The target is ribose-5-phosphate isomerase B from Actinomycetota.

Target sequence: MRIAIAADHNGFALKSLLRSELSAAGHEVSDLGSHTAEEVDYPALCVEVCARVRDGRAERGIVLGGSGLGETIACNKLPGIRAGLCHDVWTAEISRGNNDSNVLVLPAKRLTDDQAREIVAGWLGTSFKGGKHARRVAQIAALEQGG

Starting minibinder sequence: NRLLKAYKQGLAKLREDLPAFKAKVEKYKADPGKEDEAEQLEFIVLFAEAGIRQLEAKVALYEKLAAQ

Predicted structure:
């Protein structure tokens, strides 16, 4: 799949691991930064990932932060983005299956490497359920019009 | 349909690469000095399988719509 990925300094090492393994698995991964472990502000990184998802250059976005809370807030202010902050495989499956999330947010300070790998595999591998969930997602999208 | 074509291309790439990764996992699991590498490759296989499932679902949906 075509995937855009970004992280601040808290998620830099985990981003590097996931980028390498997703690319080795045959995904087309665009790393939008940061490109060093130095402290950076996350909102610009969120904008970069979300732009790729909104314009179709990426099918999915992955954003890594410390807690991921700020990144989740920032991403969800952008029209057409449904960002899910996921701490475990169950939340990743719900985020995809029920909410049709197109951006995954990972709380790098709260996850081991193996936990993050499991969340990413579950998130990428779960299909949107449709039905009543599609109606609810459309209601969320309508809030963006009412702005 | 540009989206259907892109999904089919992505699916073909993942399907092409997956058997070699699975074979490498089994080779590394049989080697006592390769346990960490085997674990990493197992996650790479999981990521590829996740991509395959998603692209299969998208291709099936768009082909069904195109047949109407």
């Amino acid at each position: 799949m075509r995937i855009a990925i970004a992280a601040d300094h808290n998620g830099f090492a985990l981003k590097s691991l996931l980028r390498s393994e997703l690319s080795a698995a045959g995904h087309e991964v665009s790393d939008l930064g940061s490109h060093t472990a130095e402290e950076v502000d996350y909102p610009a990184l969120c904008v970069e990932v979300c732009a790729r998802v909104r314009d179709g250059r990426a099918e999915r976005g992955i954003v890594l932060g410390g807690s991921g809370l700020g990144e989740t807030i920032a991403c969800n202010k952008l029209p057409g983005i449904r960002a899910g902050l996921c701490h475990d495989v169950w939340t990743a499956e719900i985020s995809r299956g029920n909410n049709d999330s197109n951006v995954l947010v990972l709380p790098a300070k709260r996850l081991t490497d193996d936990q993050a790998r499991e969340i990413v595999a579950g998130w990428l591998g779960t299909s949107f359920k449709g039905g009543k969930h599609a109606r609810r997602v459309a209601q969320i999208a309508a809030l963006e019009q009412g702005g | 349909n540009r989206l259907l074509k892109a999904y089919k291309q992505g699916l073909a790439k993942l399907r092409e690469d997956l058997p070699a990764f699975k074979a490498k996992v089994e080779k590394y699991k049989a080697d006592p000095g390769k346990e960490d590498e085997a674990e990493q490759l197992e996650f790479i296989v999981l990521f590829a399988e996740a991509g395959i499932r998603q692209l299969e679902a998208k291709v099936a949906l768009y082909e069904k719509l195109a047949a109407q």

All structures here were predicted, and the binding outcomes were computed from them rather than measured.

The first step changed Ile44 to Tyr and Ala48 to Ile in the binder's second helix. Ile44 lay against the target's Glu21, Ala24 and Ala25, while Ala48 grazed Ala25 and His27. Predicted affinity went sharply down, and the start remained the working design. The variant could not be placed reliably on the target. Larger side chains may have crowded a close fit, though neither mutation was tried alone.

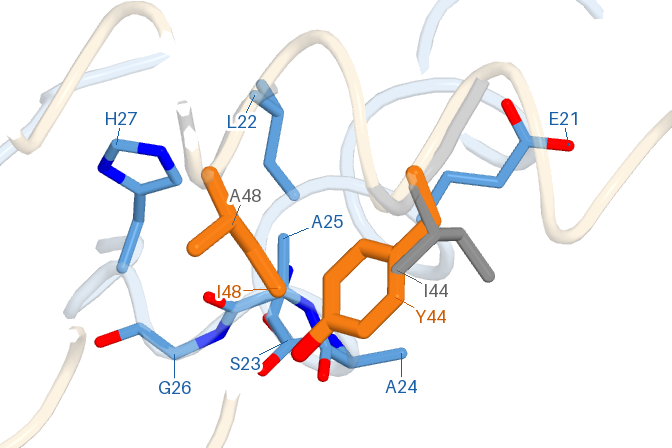
Ile44 to Tyr and Ala48 to Ile are overlaid on the earlier pose, with old side chains gray, new ones orange and target residues Glu21 through His27 blue. Each close-up shows one of several predicted models, with close polar atoms joined by dashes; the discussion ignores those that don't recur across predictions.

Next came Lys13 to Arg in the binder's first helix, where the lysine just brushed the target's Gly26. The model suggested that this greatly hindered recognition of the target, and it was dropped. No dependable arrangement of the complex emerged, which so slight a contact did not explain.

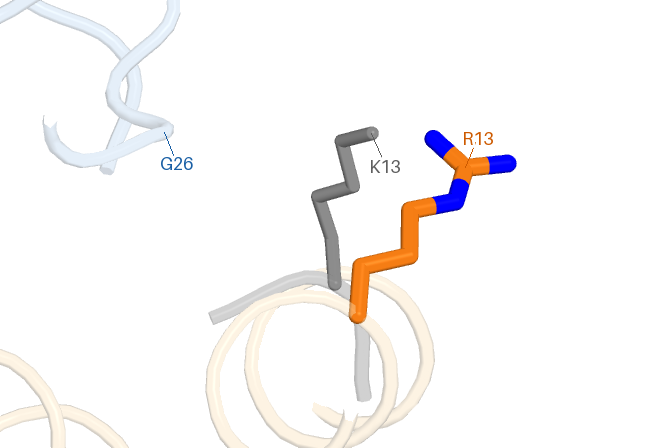
Lys13 to Arg is overlaid on the earlier pose beside the target's Gly26.

Leu14 to Pro replaced the neighboring binder residue, which rested on the target's Gly26. Binding was expected to increase, and the variant became the working design. Pro14 made no lasting target contact. Elsewhere, the binder's Gln54 gained hydrogen bonds to the target's Gly125 backbone and Ser127, and the binder's Lys58 no longer sat near the like-charged target Arg60. Proline tends to bend or break helices, so it may have altered how the binder settled.

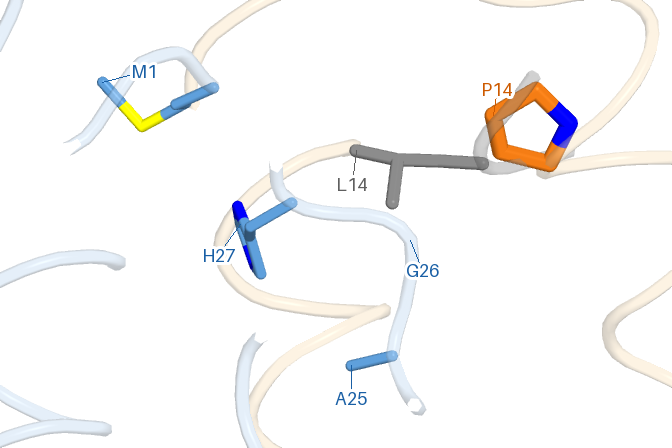
Leu14 to Pro is shown with the target's Met1, Ala25, Gly26 and His27.

The following step paired Phe47 to Gln with Gly51 to Leu in the second helix. Phe47 nestled among the target's Glu21, Leu22, Arg117, Val120 and Ala121, with a backbone hydrogen bond to His27; Gly51 skimmed Met1 and His27. The predicted effect on binding was strongly negative, and both mutations were discarded. The model found no convincing placement. Losing an aromatic ring from a largely nonpolar pocket, adding bulk where glycine left room, or both could have been responsible.

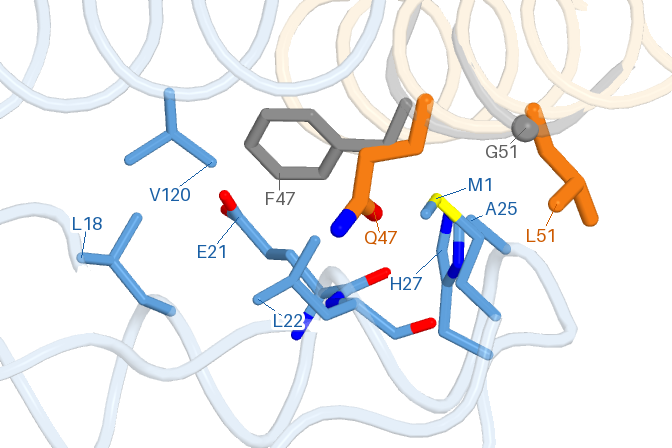
Phe47 to Gln and Gly51 to Leu are overlaid on the earlier pose near target residues including Met1, Leu22, His27 and Val120.

Gln40 to Ser and Gln54 to Glu came together, toward opposite ends of the second helix. Gln40 touched and hydrogen-bonded to the target's Glu21. Gln54 lay against the target's Met1 and Leu124 and hydrogen-bonded to Ser127 and the backbone of Leu124, Gly125 and Thr126. Predicted affinity went up, and both mutations were carried forward. Ser40 kept the hydrogen bond to Glu21. Glu54 retained the Met1 and Ser127 contacts and traded the rest for salt bridges with the target's Arg60 and Arg96. That charge pairing plausibly helped, although this step could not divide the credit.

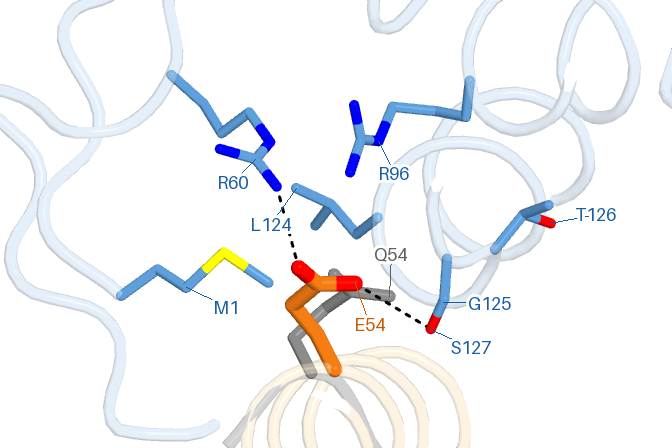
Gln54 to Glu is shown with target residues including Met1, Arg60, Arg96 and Ser127.

Gly10 to Asp altered a first-helix position with no regular target contact. The model suggested that recognition was essentially unaffected, so the working design kept glycine. Asp10 also stayed clear of the target, presumably leaving its charge without a partner there.

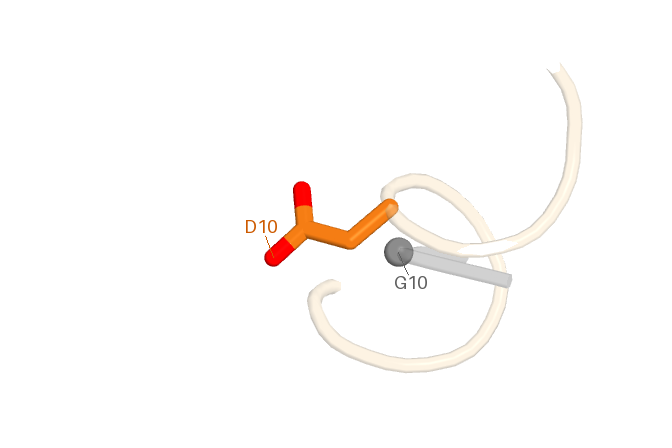
Gly10 to Asp is shown with no target residue close enough to draw.

Ala50 to Ser added a hydroxyl to a second-helix residue that leaned on the target's Leu124. Binding was expected to stay about level, and alanine was retained. Ser50 touched the target's Ala121 and Leu124 and hydrogen-bonded to the Ala121 backbone. The binder's Leu55 reached target Met1, but its Lys58 lost a salt bridge with target Glu59, so gains and losses may have cancelled.

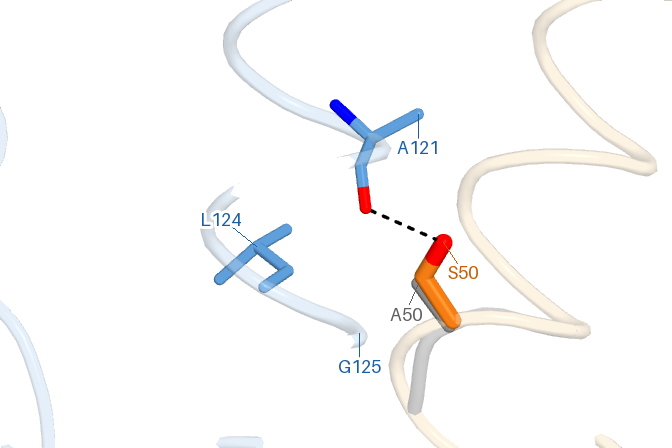
Ala50 to Ser is shown with the target's Ala121, Leu124 and Gly125.

Glu54 to Asp shortened the binder side chain that paired with the target's Arg60 and Arg96 and contacted Met1 and Ser127. The computed effect on binding was positive, and Asp54 entered the working design. It kept Met1 and the Arg60 salt bridge, lost Arg96 and Ser127, and sat near the target's similarly charged Glu59. These contacts did not explain the gain, though a shorter acid may have fitted more comfortably.

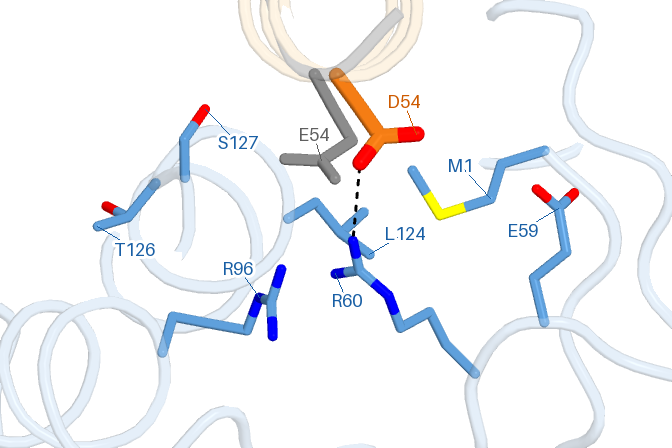
Glu54 to Asp is shown with target residues including Met1, Glu59, Arg60 and Arg96.

Asp54 to Pro then replaced that acid beside the target's Met1, Glu59 and Arg60. Predicted affinity fell steeply, so aspartate stayed. Pro54 touched only the target's Gly125, and the bridge from binder Lys58 to Glu59 vanished too. New contacts from binder Phe47 to target Leu18 and binder Ala50 to target Ala121 apparently could not offset the lost charge pairs and any strain proline put on the helix.

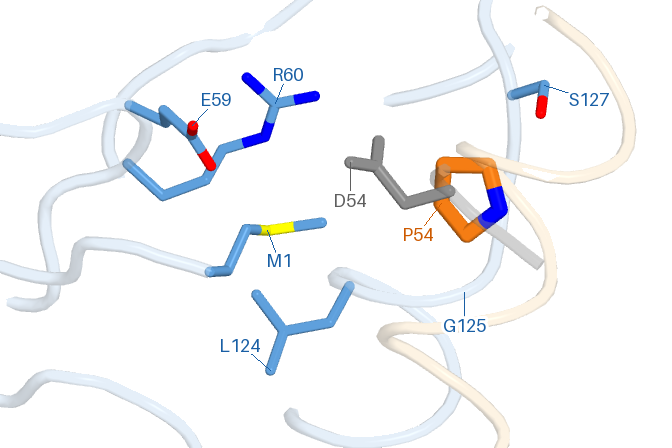
Asp54 to Pro is shown with target residues including Glu59, Arg60 and Gly125.

Phe43 to Met exchanged a second-helix ring that lay across the target's Asp114, Arg117 and Glu118. The model suggested much poorer recognition, and the mutation was set aside. Met43 reached only Arg117, although the same extra contacts from Phe47 and Ala50 appeared. Charged side chains have nonpolar stems, and a broad ring probably covered them better than a slender, flexible chain.

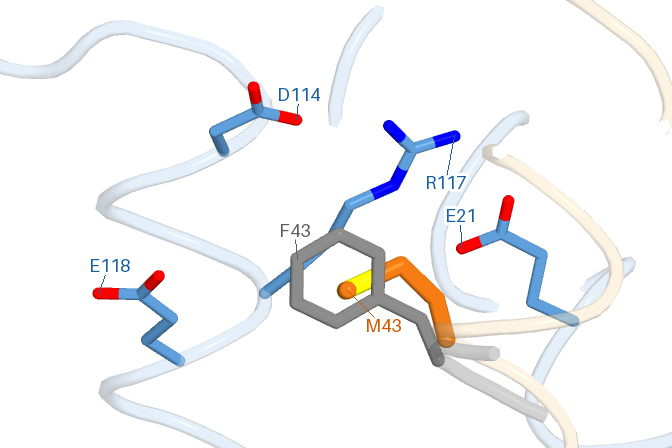
Phe43 to Met is shown with the target's Glu21, Asp114, Arg117 and Glu118.

Leu41 to Glu placed a charge at a second-helix position that had no persistent contact with the target. Binding was expected to increase over the working design, and the mutation was adopted. Glu41 likewise stayed off the target, while the binder's Phe21 gained a contact with target Ala25. The benefit was probably indirect, perhaps a small adjustment between the binder's helices.

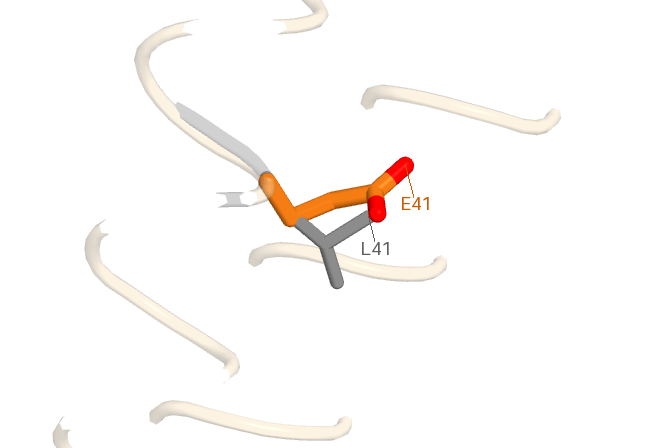
Leu41 to Glu is shown with no target residue within drawing range.

Another step combined Lys22 to Arg, in the first helix, with Asp54 to Gln. Lys22 had no stable target contact, whereas Asp54 touched the target's Met1 and paired with Arg60 near Glu59. The predicted effect was negative, and neither mutation was kept. Arg22 found no target partner. Gln54 recovered its earlier contacts with the target's Met1 and Leu124 through Ser127 but made no salt bridge. This fitted a preference for an acid there, without excluding an effect of Arg22.

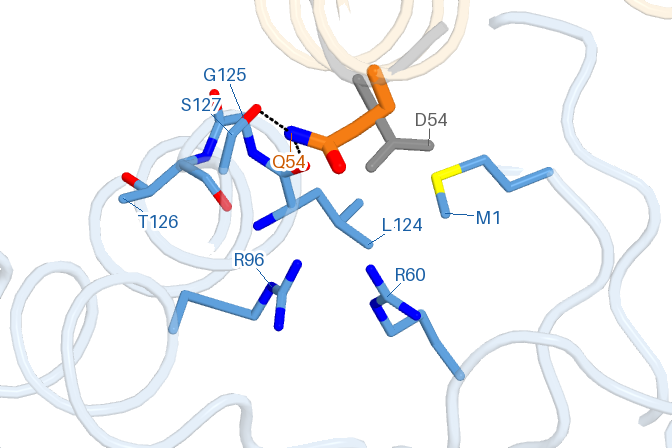
Asp54 to Gln is shown with the target's Met1, Arg60, Arg96 and Leu124 through Ser127.

Ala50 to Met lengthened the binder side chain resting on the target's Leu124. Predicted affinity was roughly flat, and the working design stood. Met50 spread over the target's Ala121, Leu124 and Gly125, the binder's Leu46 and Arg53 met Ala121 and Gly125 respectively, and its Asp54 was no longer close to target Glu59. The site seemed to accommodate extra bulk without rewarding it.

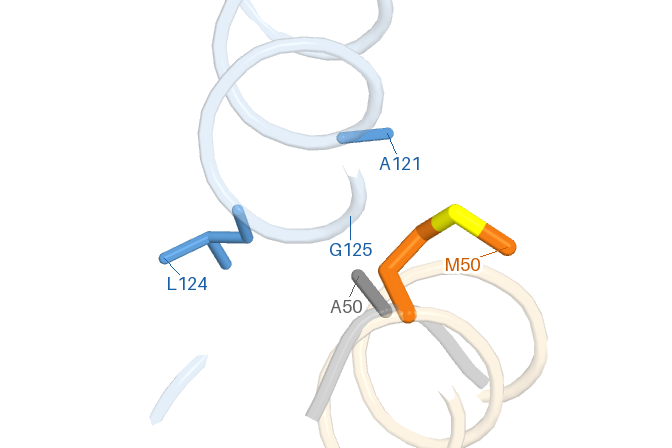
Ala50 to Met is shown with the target's Ala121, Leu124 and Gly125.

Phe21 to Lys and Phe43 to Leu replaced a ring on each binder helix. Phe21 sat on the target's Ala25, and Phe43 covered Asp114, Arg117 and Glu118. The model suggested severely hindered recognition, and both phenylalanines stayed. The complex had no reliable predicted arrangement. Given the methionine result, losing Phe43 may have sufficed, but a charge beside nonpolar Ala25 could also have contributed.

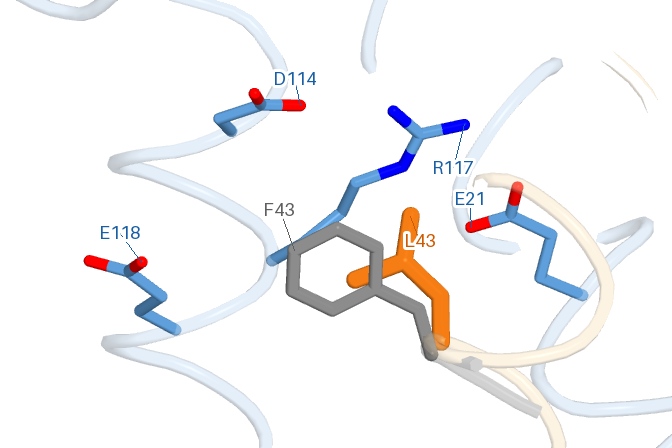
Phe43 to Leu is overlaid on the earlier pose with the target's Glu21, Asp114, Arg117 and Glu118.

Phe43 to Ala, made alone, cut the side chain over the target's Asp114, Arg117 and Glu118 back to a methyl group. Binding was expected to decrease greatly, and the mutation was rejected. Ala43 held no consistent target contact, the binder shifted, and its Asp54 lost the bridge to target Arg60. The ring therefore seemed to help position the whole binder.

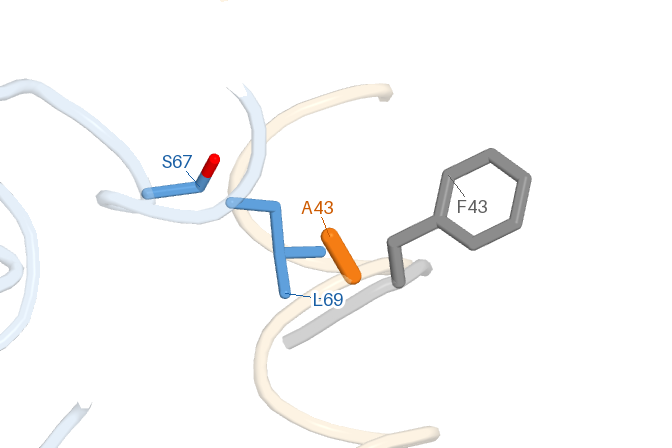
Phe43 to Ala is shown with the old binder overlaid on the new pose, near the target's Ser67 and Leu69.

Arg53 to Ala trimmed a second-helix side chain that hydrogen-bonded to the backbone of the target's Gly125. The predicted effect was about neutral, and arginine remained. Ala53 only grazed Gly125, suggesting that the hydrogen bond had added little, perhaps because water could replace it.

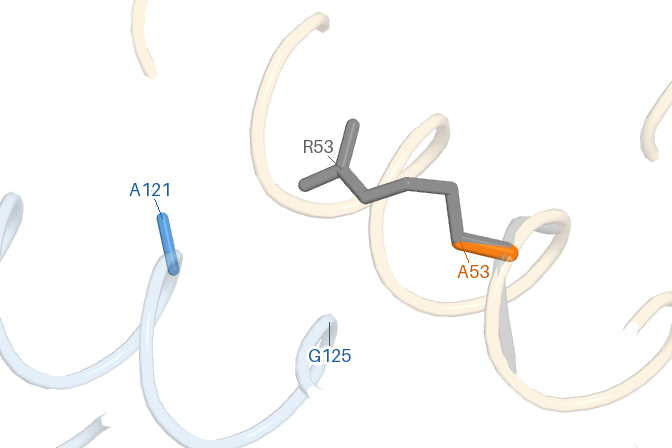
Arg53 to Ala is shown with the target's Ala121 and Gly125.

The best design overall differed from the start by Leu14 to Pro, Gln40 to Ser, Leu41 to Glu and Gln54 to Asp. Its interface was confidently modelled, and its predicted binding was far better than that of the start.

Final sequence: NRLLKAYKQGLAKPREDLPAFKAKVEKYKADPGKEDEAESEEFIVLFAEAGIRDLEAKVALYEKLAAQ

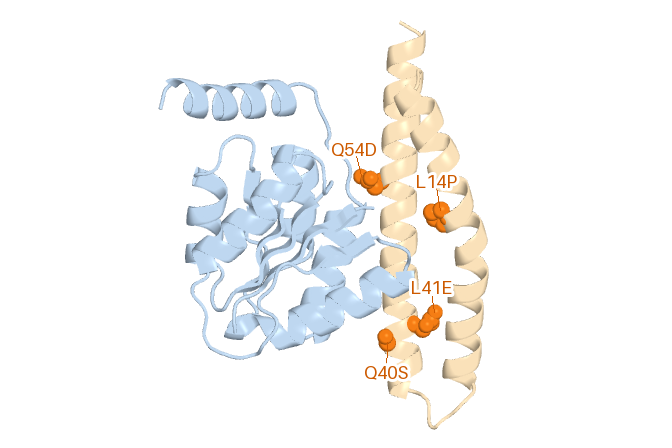
The whole final complex is shown with the target pale blue, the binder pale orange and the side chains that differ from the start as orange spheres.

Against this target, the predictions favored an interface carried by the binder's second helix. The clearest preferences were phenylalanine at 43, across the target's Asp114, Arg117 and Glu118, and an acid at 54 facing target Arg60, with aspartate ahead of glutamate. Phe47 in the pocket by target Leu22 and Val120, Ile44 and Phe21 against target Ala25, and small residues at 48 and 51 also appeared worth keeping, though that evidence came only from paired mutations. The binder's Ser40 and Lys58 supplied polar partners for the target's Glu21 and Glu59.

The predictions also favored the binder's Pro14 and Glu41, apparently through indirect effects, and were indifferent to the mutations tried at 10, 50 and 53. They argued against a nonaromatic residue at 43, proline at 54, arginine at 13 and, less certainly, added bulk at 44, 48 or 51 or polar replacements for Phe21 and Phe47.